# Side-chain recognition between a minibinder and ribonuclease VapC

The target, ribonuclease VapC from Neisseriaceae: MKYLLDTNTISHIFKKNPIATAHLVNQPREHIAVSSVAFAEICYGLAKKPEATTLQRTAQLFFQQVQILPFNQDIAQSYGTFRAHLEKTGKNLSPLDMMIAAHADSLGLILVSNDQAFHQIDGLQVVDWTIAV

The starting minibinder, of 94 residues: KKKIEDIIEEIYEEALREADKKNDKENEENEKQNKWIYRIIYIFYESFYDGDGDDDDDDDDIYYFFDELYKFGSDDHKEFIKELFEYIMIIKNQ

Structure prediction before any mutation:
């Protein structure tokens, strides 16, 4: 495992963004992971649009191909320390973004996001798959 | 629909069996990567044909999508991307 995809990156892939898709297919499948937190956000988005049957099928097929990593007890403990440090230094992210960032950091994975807010986090490796190589 | 995905899956399973029979790990890894590319393209192939009727935007989107994949694909996989694109466009134009 090497890359953890954020919710926005998955959305770009589902929208057939060719640059994000090229980055995805240039990686071995076993390098690609999704946090269960990002998966939950996608599930919520799909639940709001029950009539979007093509998007439902796209998501079903996509998540069969990549690993969904659990936000388990060890990750949750790391998240607590991670969040407390960020708040102490005045860094502000949404709680869900902090969970996804902590998930990547705890496992030593590269976070894939186009959200510049993640660059505030020292030591977190972030790449943007909406930008051509 | 059945024609494209069944044919491509058959080609992959045969290629994987041939690589395994020859004990050729480099070919096996390339075929695994090609299967990954195929699965992603298959996911989006269906959404190109989501019944929006006859619209030119779907055709332009497919050309742009494959053009960008070809440009940014690794050298090891560019030929497969090209072959898959050509095959899909032949079936679509029938």
């Amino acid at each position: 495992m090497k890359y953890l995809l954020d919710t926005n990156t998955i959305s770009h892939i589902f929208k057939k963004n060719p640059i994000a898709t090229a980055h995805l297919v240039n990686q071995p499948r076993e390098h690609i992971a999704v946090s269960s937190v990002a998966f939950a956000e996608i599930c919520y988005g799909l639940a709001k649009k029950p009539e979007a049957t093509t998007l439902q099928r796209t998501a079903q097929l996509f998540f069969q191909q990549v690993q969904i990593l659990p936000f388990n007890q060890d990750i949750a403990q790391s998240y607590g320390t991670f969040r407390a440090h960020l708040e102490k230094t005045g860094k502000n992210l949404s709680p869900l973004d902090m969970m996804i960032a902590a998930h990547a950091d705890s496992l030593g994975l590269i976070l894939v996001s186009n959200d510049q807010a993640f660059h505030q986090i020292d030591g977190l490796q972030v790449v943007d798959w909406t930008i051509a190589v | 629909k059945k024609k494209i995905e069944d044919i491509i899956e058959e080609i992959y399973e045969e290629a994987l069996r041939e690589a395994d029979k020859k004990n050729d790990k480099e070919n096996e890894e390339n075929e695994k990567q090609n299967k990954w590319i195929y699965r992603i393209i298959y996911i989006f192939y269906e959404s190109f044909y989501d019944g929006d009727g006859d619209d030119d935007d779907d055709d332009d989107d497919i050309y742009y999508f494959f053009d960008e994949l070809y440009k940014f694909g690794s050298d090891d996989h560019k030929e497969f991307i090209k072959e898959l694109f050509e095959y899909i466009m032949i079936i679509k134009n029938q």

The site was largely helical. Binder helix 2 laid Trp36, Ile40, Ile43 and Phe44 along a nonpolar surface that included target Ile13, Phe14, Leu24, Val25, Leu61 and Phe62, while helix 3 covered target Pro18, Thr21 and Ala22. Target Lys16, Asn26, Arg29 and Arg57 supplied polar groups, as did the main chain around Val25.

All structures and binding changes were predicted by computation, and none was confirmed by measurement. Each mutant was made from the best design so far, the incumbent, and replaced it only if predicted to be better.

## 1. p.Ile40Tyr and p.Phe72Ile

With the starting design as the baseline, p.Ile40Tyr and p.Phe72Ile together lowered predicted affinity. Binder Ile40 had rested against target Leu24 and Val25, while Phe72 had covered target Ala22 and Ala132 and hydrogen-bonded through its backbone to Asn26. The mutant could not be placed reliably. A bulky, hydroxyl-bearing tyrosine may have suited the aliphatic patch poorly, but neither substitution was tested alone.

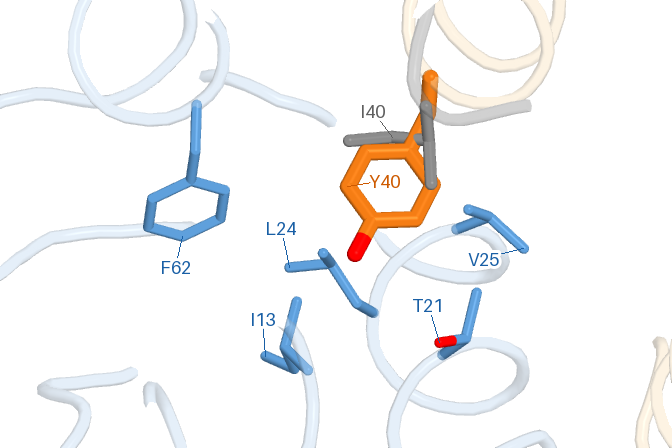
The p.Ile40Tyr substitution, with the old side chain gray, the new one orange, and target Ile13, Thr21, Leu24, Val25 and Phe62 blue. The close-ups each come from a single predicted structure, whose polar contacts are dashed; the text goes by what most predictions agree on, which may be fewer bonds.

## 2. p.Glu46Gln

The binder with p.Glu46Gln was predicted to be on par with the incumbent. Glu46 had formed a salt bridge with target Arg57, which neutral glutamine could not reproduce. The charge therefore seemed dispensable, although the mutant's modelled position was too uncertain to show what replaced it.

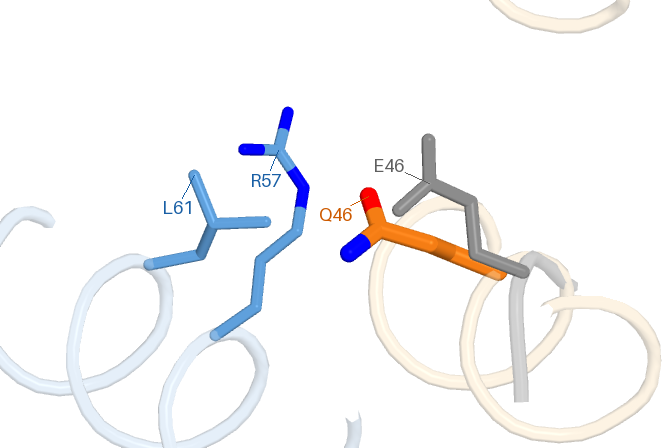
The p.Glu46Gln substitution beside target Arg57 and Leu61.

## 3. p.Phe65Ile

For p.Phe65Ile, computed affinity showed no real departure from the incumbent. Phenylalanine had lain against target Pro18 and Thr21, whereas isoleucine met Pro18 and Lys16, and several neighboring contacts shifted. Covering the proline apparently did not require an aromatic ring.

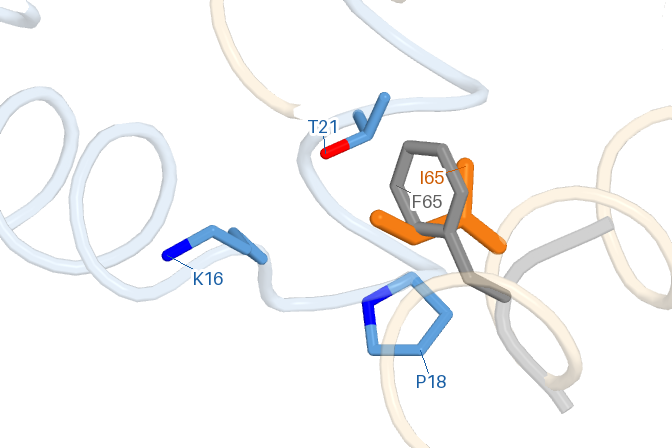
The p.Phe65Ile substitution with target Lys16, Pro18 and Thr21.

## 4. p.Trp36Asn

In comparison to the incumbent, the binder carrying p.Trp36Asn showed a loss of predicted affinity. Tryptophan had hydrogen-bonded to the main chain of target Leu24 and Gln27 while contacting Leu24, Val25, Arg29, Gln65 and Val66. No dependable arrangement emerged for the mutant. Asparagine could offer hydrogen bonds, but probably could not replace the broad surface of the indole.

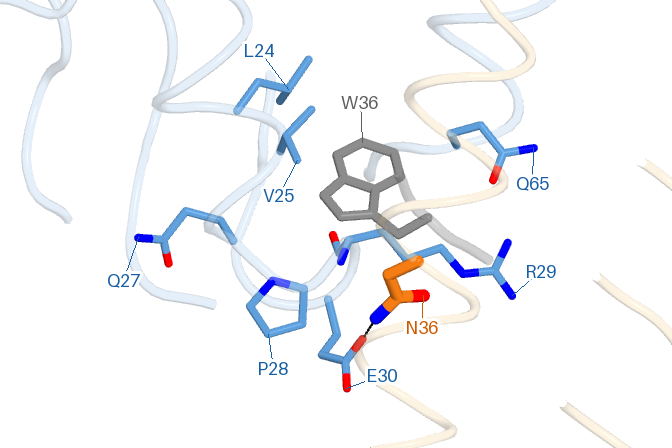
The p.Trp36Asn substitution among target Leu24, Val25, Gln27, Arg29 and Gln65.

## 5. p.Phe44Leu

Against the incumbent, p.Phe44Leu raised predicted affinity and was carried forward. Phenylalanine had pressed against target Ile13, Phe14, Lys16 and Thr21; leucine only grazed these and Thr58. Elsewhere, binder Ile40 reached target Phe62 and binder Phe72 reached target Ile19, while binder Trp36 left target Gln65. The smaller hydrophobic side chain may have let the surrounding interface settle more favorably.

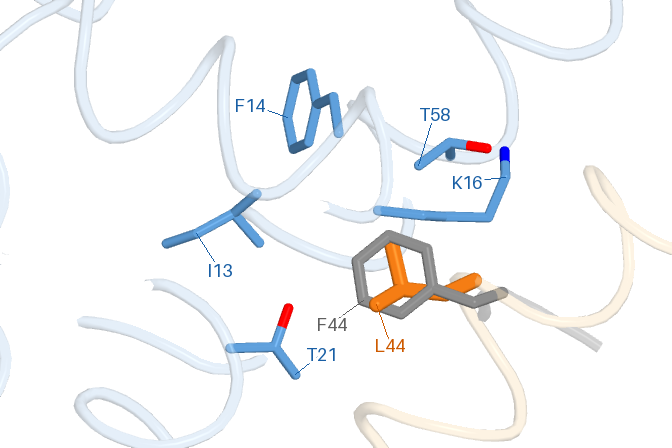
The p.Phe44Leu substitution facing target Ile13, Phe14, Lys16, Thr21 and Thr58.

## 6. p.Leu44Arg and p.Glu46Asp

With p.Leu44Arg and p.Glu46Asp, the mutant was predicted to be a far poorer binder than the incumbent. Leu44 had faced a largely nonpolar patch beside target Lys16, and Glu46 had paired with target Arg57; the new contacts could not be established. Arginine plausibly brought an unwelcome positive charge near the lysine, and the shorter aspartate may have strained the salt bridge. Their shares of the loss remained unresolved.

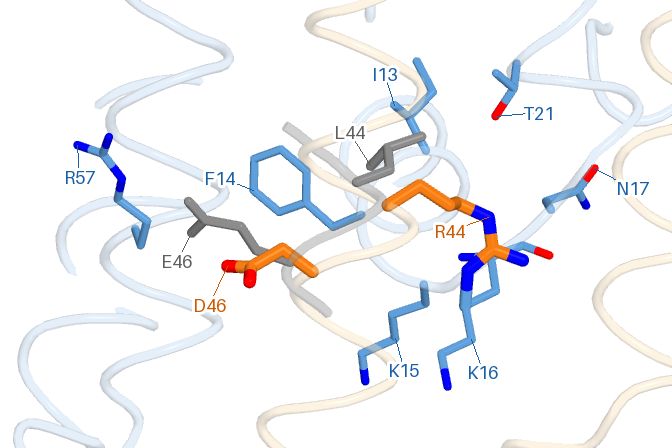
The p.Leu44Arg and p.Glu46Asp substitutions near target Ile13, Phe14, Lys16, Thr21 and Arg57.

## 7. p.Leu44Ile

The affinity prediction for p.Leu44Ile was essentially that of the incumbent. Isoleucine kept light contact with target Ile13, Lys16 and Thr21 but not Phe14 or Thr58, and binder Trp36 regained target Gln65. At this size and hydrophobicity, branching seemed to matter little.

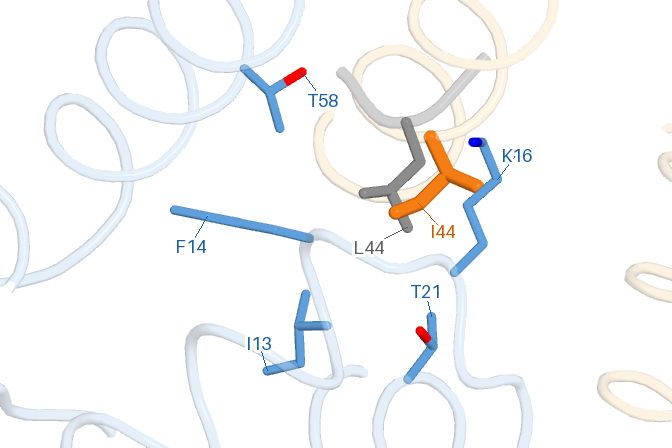
The p.Leu44Ile substitution with target Ile13, Phe14, Lys16, Thr21 and Thr58.

## 8. p.Arg39Ser

Compared with the incumbent, the binder carrying p.Arg39Ser showed no appreciable change in modelled affinity. Both side chains merely brushed target Gln65. Exchanging a long cation for a small neutral group to so little effect suggested a peripheral position.

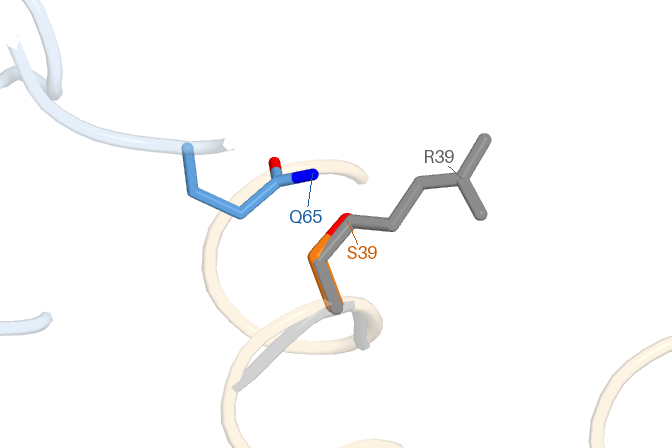
The p.Arg39Ser substitution beside target Gln65.

## 9. p.Phe48Gly

The substitution p.Phe48Gly kept predicted affinity at the incumbent's baseline. The ring had leaned on target Lys16, whereas glycine only skimmed Lys16 and Thr54. Binder Leu44 gained packing against target Phe14, and binder Asp50 lost a hydrogen bond to target Thr54. Either the ring contributed little or these changes offset one another.

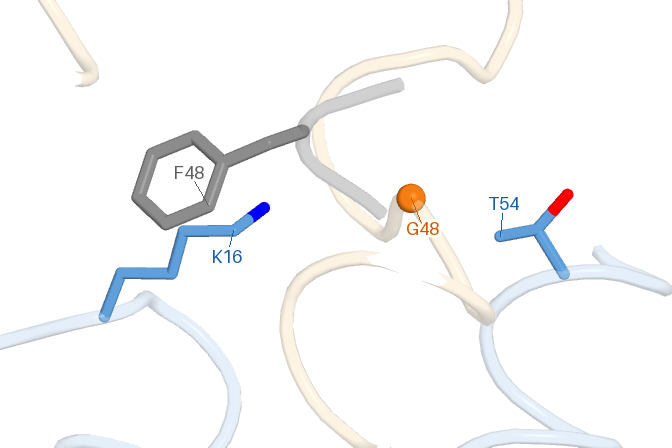
The p.Phe48Gly substitution near target Lys16 and Thr54, with the old binder superimposed on the new pose.

## 10. p.Ile37Val

Introducing p.Ile37Val gave a binder expected to be poorer than the incumbent. Both residues contacted target Val25, so the contacts did not explain the decline. Valine, one carbon smaller, may simply have covered that surface less completely.

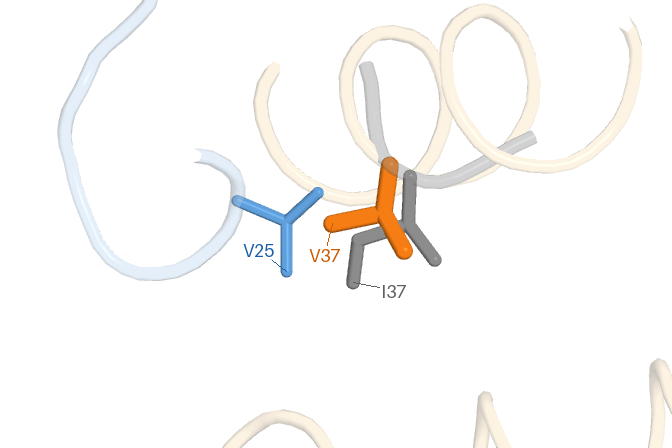
The p.Ile37Val substitution beside target Val25.

## 11. p.Leu44Thr

For p.Leu44Thr, computed affinity declined from that of the incumbent. Threonine settled against target Lys16 but gave up leucine's other light contacts. Binder Trp36 and Ile37 both lost target Val25, although Trp36 regained target Gln65. Since the similarly branched isoleucine had been tolerated, threonine's polarity or smaller size was the likelier cause.

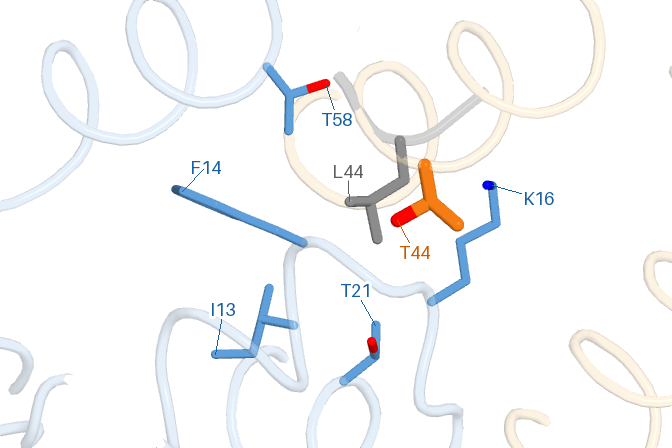
The p.Leu44Thr substitution facing target Ile13, Phe14, Lys16, Thr21 and Thr58.

## 12. p.Tyr45Phe

Relative to the incumbent, the binder carrying p.Tyr45Phe showed a gain in predicted affinity, and the substitution was retained. Tyrosine had made no persistent contact, whereas phenylalanine lay against target Lys16. That lysine also gained contact with binder Asp57 and a hydrogen bond to the backbone of binder Leu44, while losing binder Phe48. Elsewhere, binder Ile4 met target Leu61, and binder Asp50 lost its hydrogen bond to target Thr54. Removing the hydroxyl may have helped the ring lie along the lysine's hydrocarbon stem.

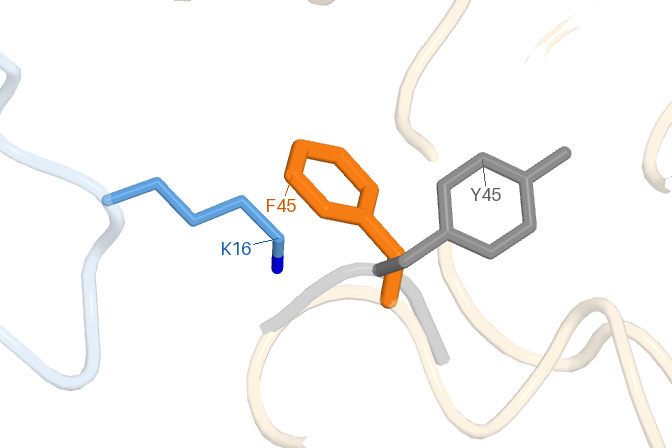
The p.Tyr45Phe substitution beside target Lys16.

## 13. p.Phe72Asn and p.Ser74Lys

With the incumbent as the baseline, p.Phe72Asn and p.Ser74Lys raised predicted affinity, and both were carried forward. In the incumbent, Phe72 had contacted target Ala132, and Ser74 had scarcely reached target Asn26. The new Asn72 touched target Val133 and hydrogen-bonded to its main chain, while Lys74 did the same with target Asn26. The backbones of both binder residues also bonded to Asn26. This polar network plausibly suited the edge of the site, though neither substitution could be credited alone.

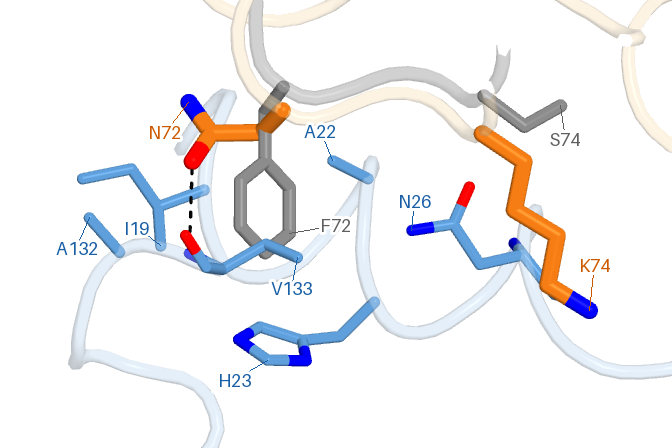
The p.Phe72Asn and p.Ser74Lys substitutions near target Ala22, Asn26, Ala132 and Val133.

## 14. p.Leu44Met and p.Glu46Gln

The binder with p.Leu44Met and p.Glu46Gln was predicted to be about as good as the incumbent. Methionine preserved leucine's contact and backbone hydrogen bond with target Lys16 and added Ile13 and Thr21. Glutamine exchanged the salt bridge for hydrogen bonds to target Arg57 and Thr58. The result was consistent with tolerance at both positions, although opposing effects could not be excluded.

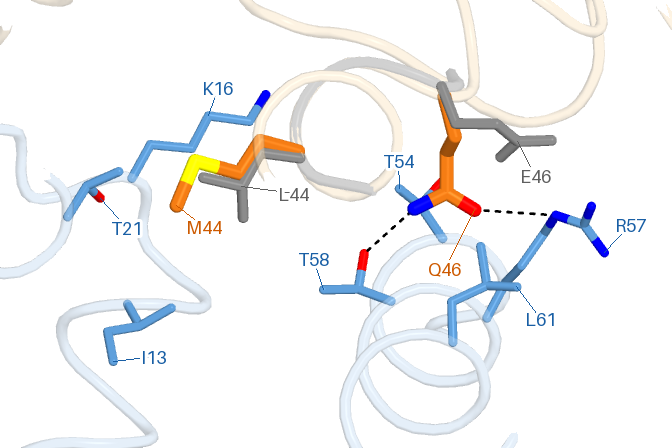
The p.Leu44Met and p.Glu46Gln substitutions with target Ile13, Lys16, Thr21, Arg57 and Thr58.

## 15. p.Glu29Asp

For p.Glu29Asp, modelled affinity stayed close to the incumbent's. Neither acidic residue held a lasting contact with the target, which probably explained the tolerance. Binder Trp36 regained target Gln65 without evident benefit.

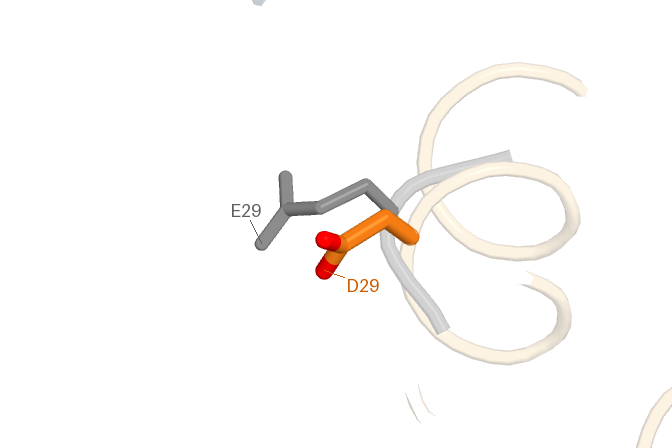
The p.Glu29Asp substitution, with no target residue near enough to be drawn.

## 16. p.Gly53Val

In comparison to the incumbent, the binder carrying p.Gly53Val showed no clear change in predicted affinity. The loop glycine had lacked a regular partner, and valine made only glancing contact with target Thr54, presumably burying too little surface to matter.

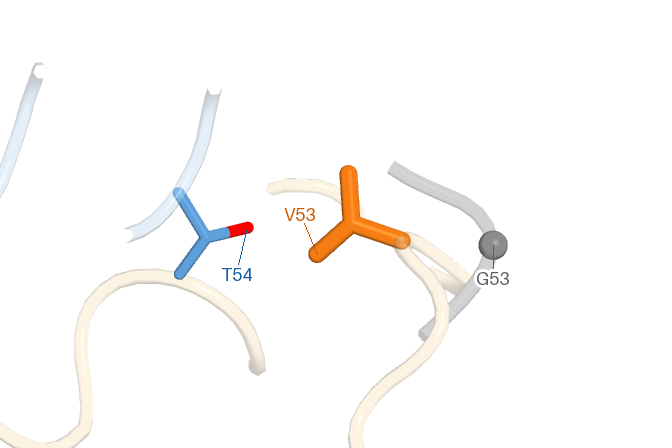
The p.Gly53Val substitution near target Thr54.

## 17. p.Lys74Glu

The charge reversal p.Lys74Glu left computed affinity at the incumbent's level. Glutamate still lay against target Asn26 and bonded to it through the binder backbone, but lost lysine's hydrogen bond to the target main chain. Neither that bond nor the positive charge appeared essential.

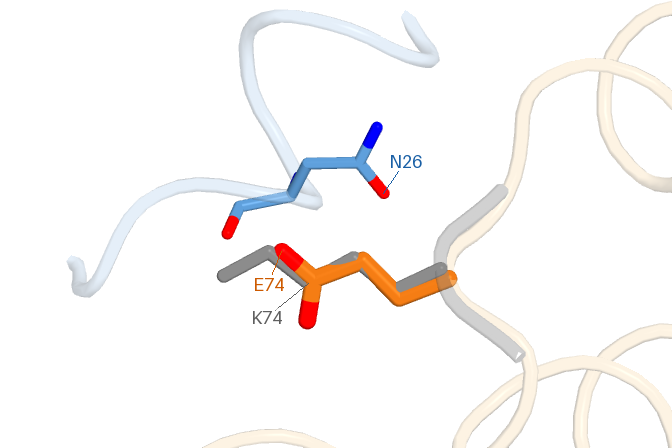
The p.Lys74Glu substitution beside target Asn26.

## 18. p.Lys32Glu

With p.Lys32Glu, the binder was expected to be on par with the incumbent. Lysine had made marginal contact with target Glu30, and glutamate found no stable partner. Any attraction between the original opposite charges had probably been weak.

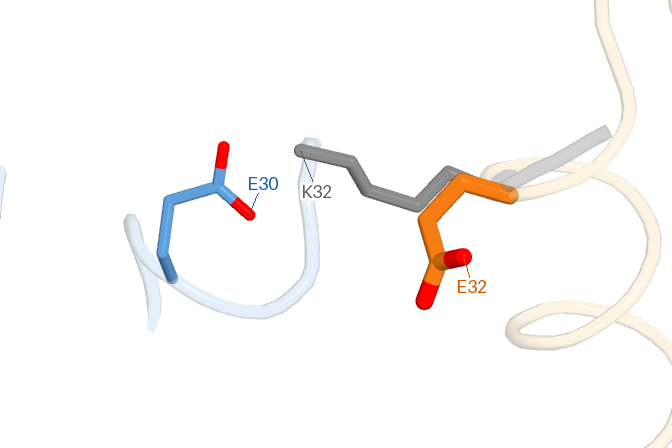
The p.Lys32Glu substitution near target Glu30.

## What the predictions favored

The best design was mutant 13, which combined p.Phe44Leu, p.Tyr45Phe, p.Phe72Asn and p.Ser74Lys. It was predicted to bind far better than the starting design, and its interface was modelled with confidence.

Its sequence: KKKIEDIIEEIYEEALREADKKNDKENEENEKQNKWIYRIIYILFESFYDGDGDDDDDDDDIYYFFDELYKNGKDDHKEFIKELFEYIMIIKNQ

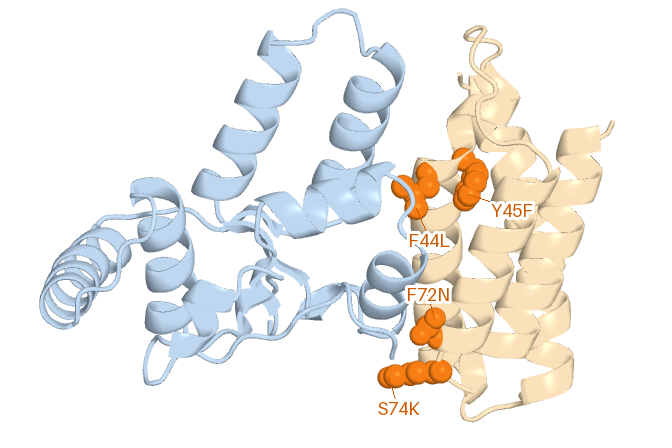
The whole final complex, with the target pale blue, the binder pale orange, and side chains that differ from the start as orange spheres.

The predictions favored a hydrophobic helix face over target Leu24 and Val25, built from binder Trp36, Ile37 and Ile40, with Gln33 and Trp36 bonding to the target main chain. Binder Ile43 and Leu69 extended the nonpolar contact but were never varied, and position 65 covered target Pro18 with either phenylalanine or isoleucine.

Around target Lys16, they favored a medium-sized, nonaromatic hydrophobic residue at binder position 44: leucine, isoleucine or, tested only in a pair, methionine. Phenylalanine was preferred to tyrosine at position 45, and binder Asp57 formed a salt bridge with the lysine in the final model. Near target Asn26 and Val133, they favored binder Asn72 together with a long polar residue of either charge at position 74. Binder positions 29, 32, 39, 48 and 53 tolerated the substitutions tried, as position 46 did glutamine.

The changes to avoid, by these predictions, were asparagine in place of binder Trp36, shortening of Ile37, and a small polar residue at position 44. Tyr40 with Ile72 was also disfavored, and Arg44 with Asp46 strongly so.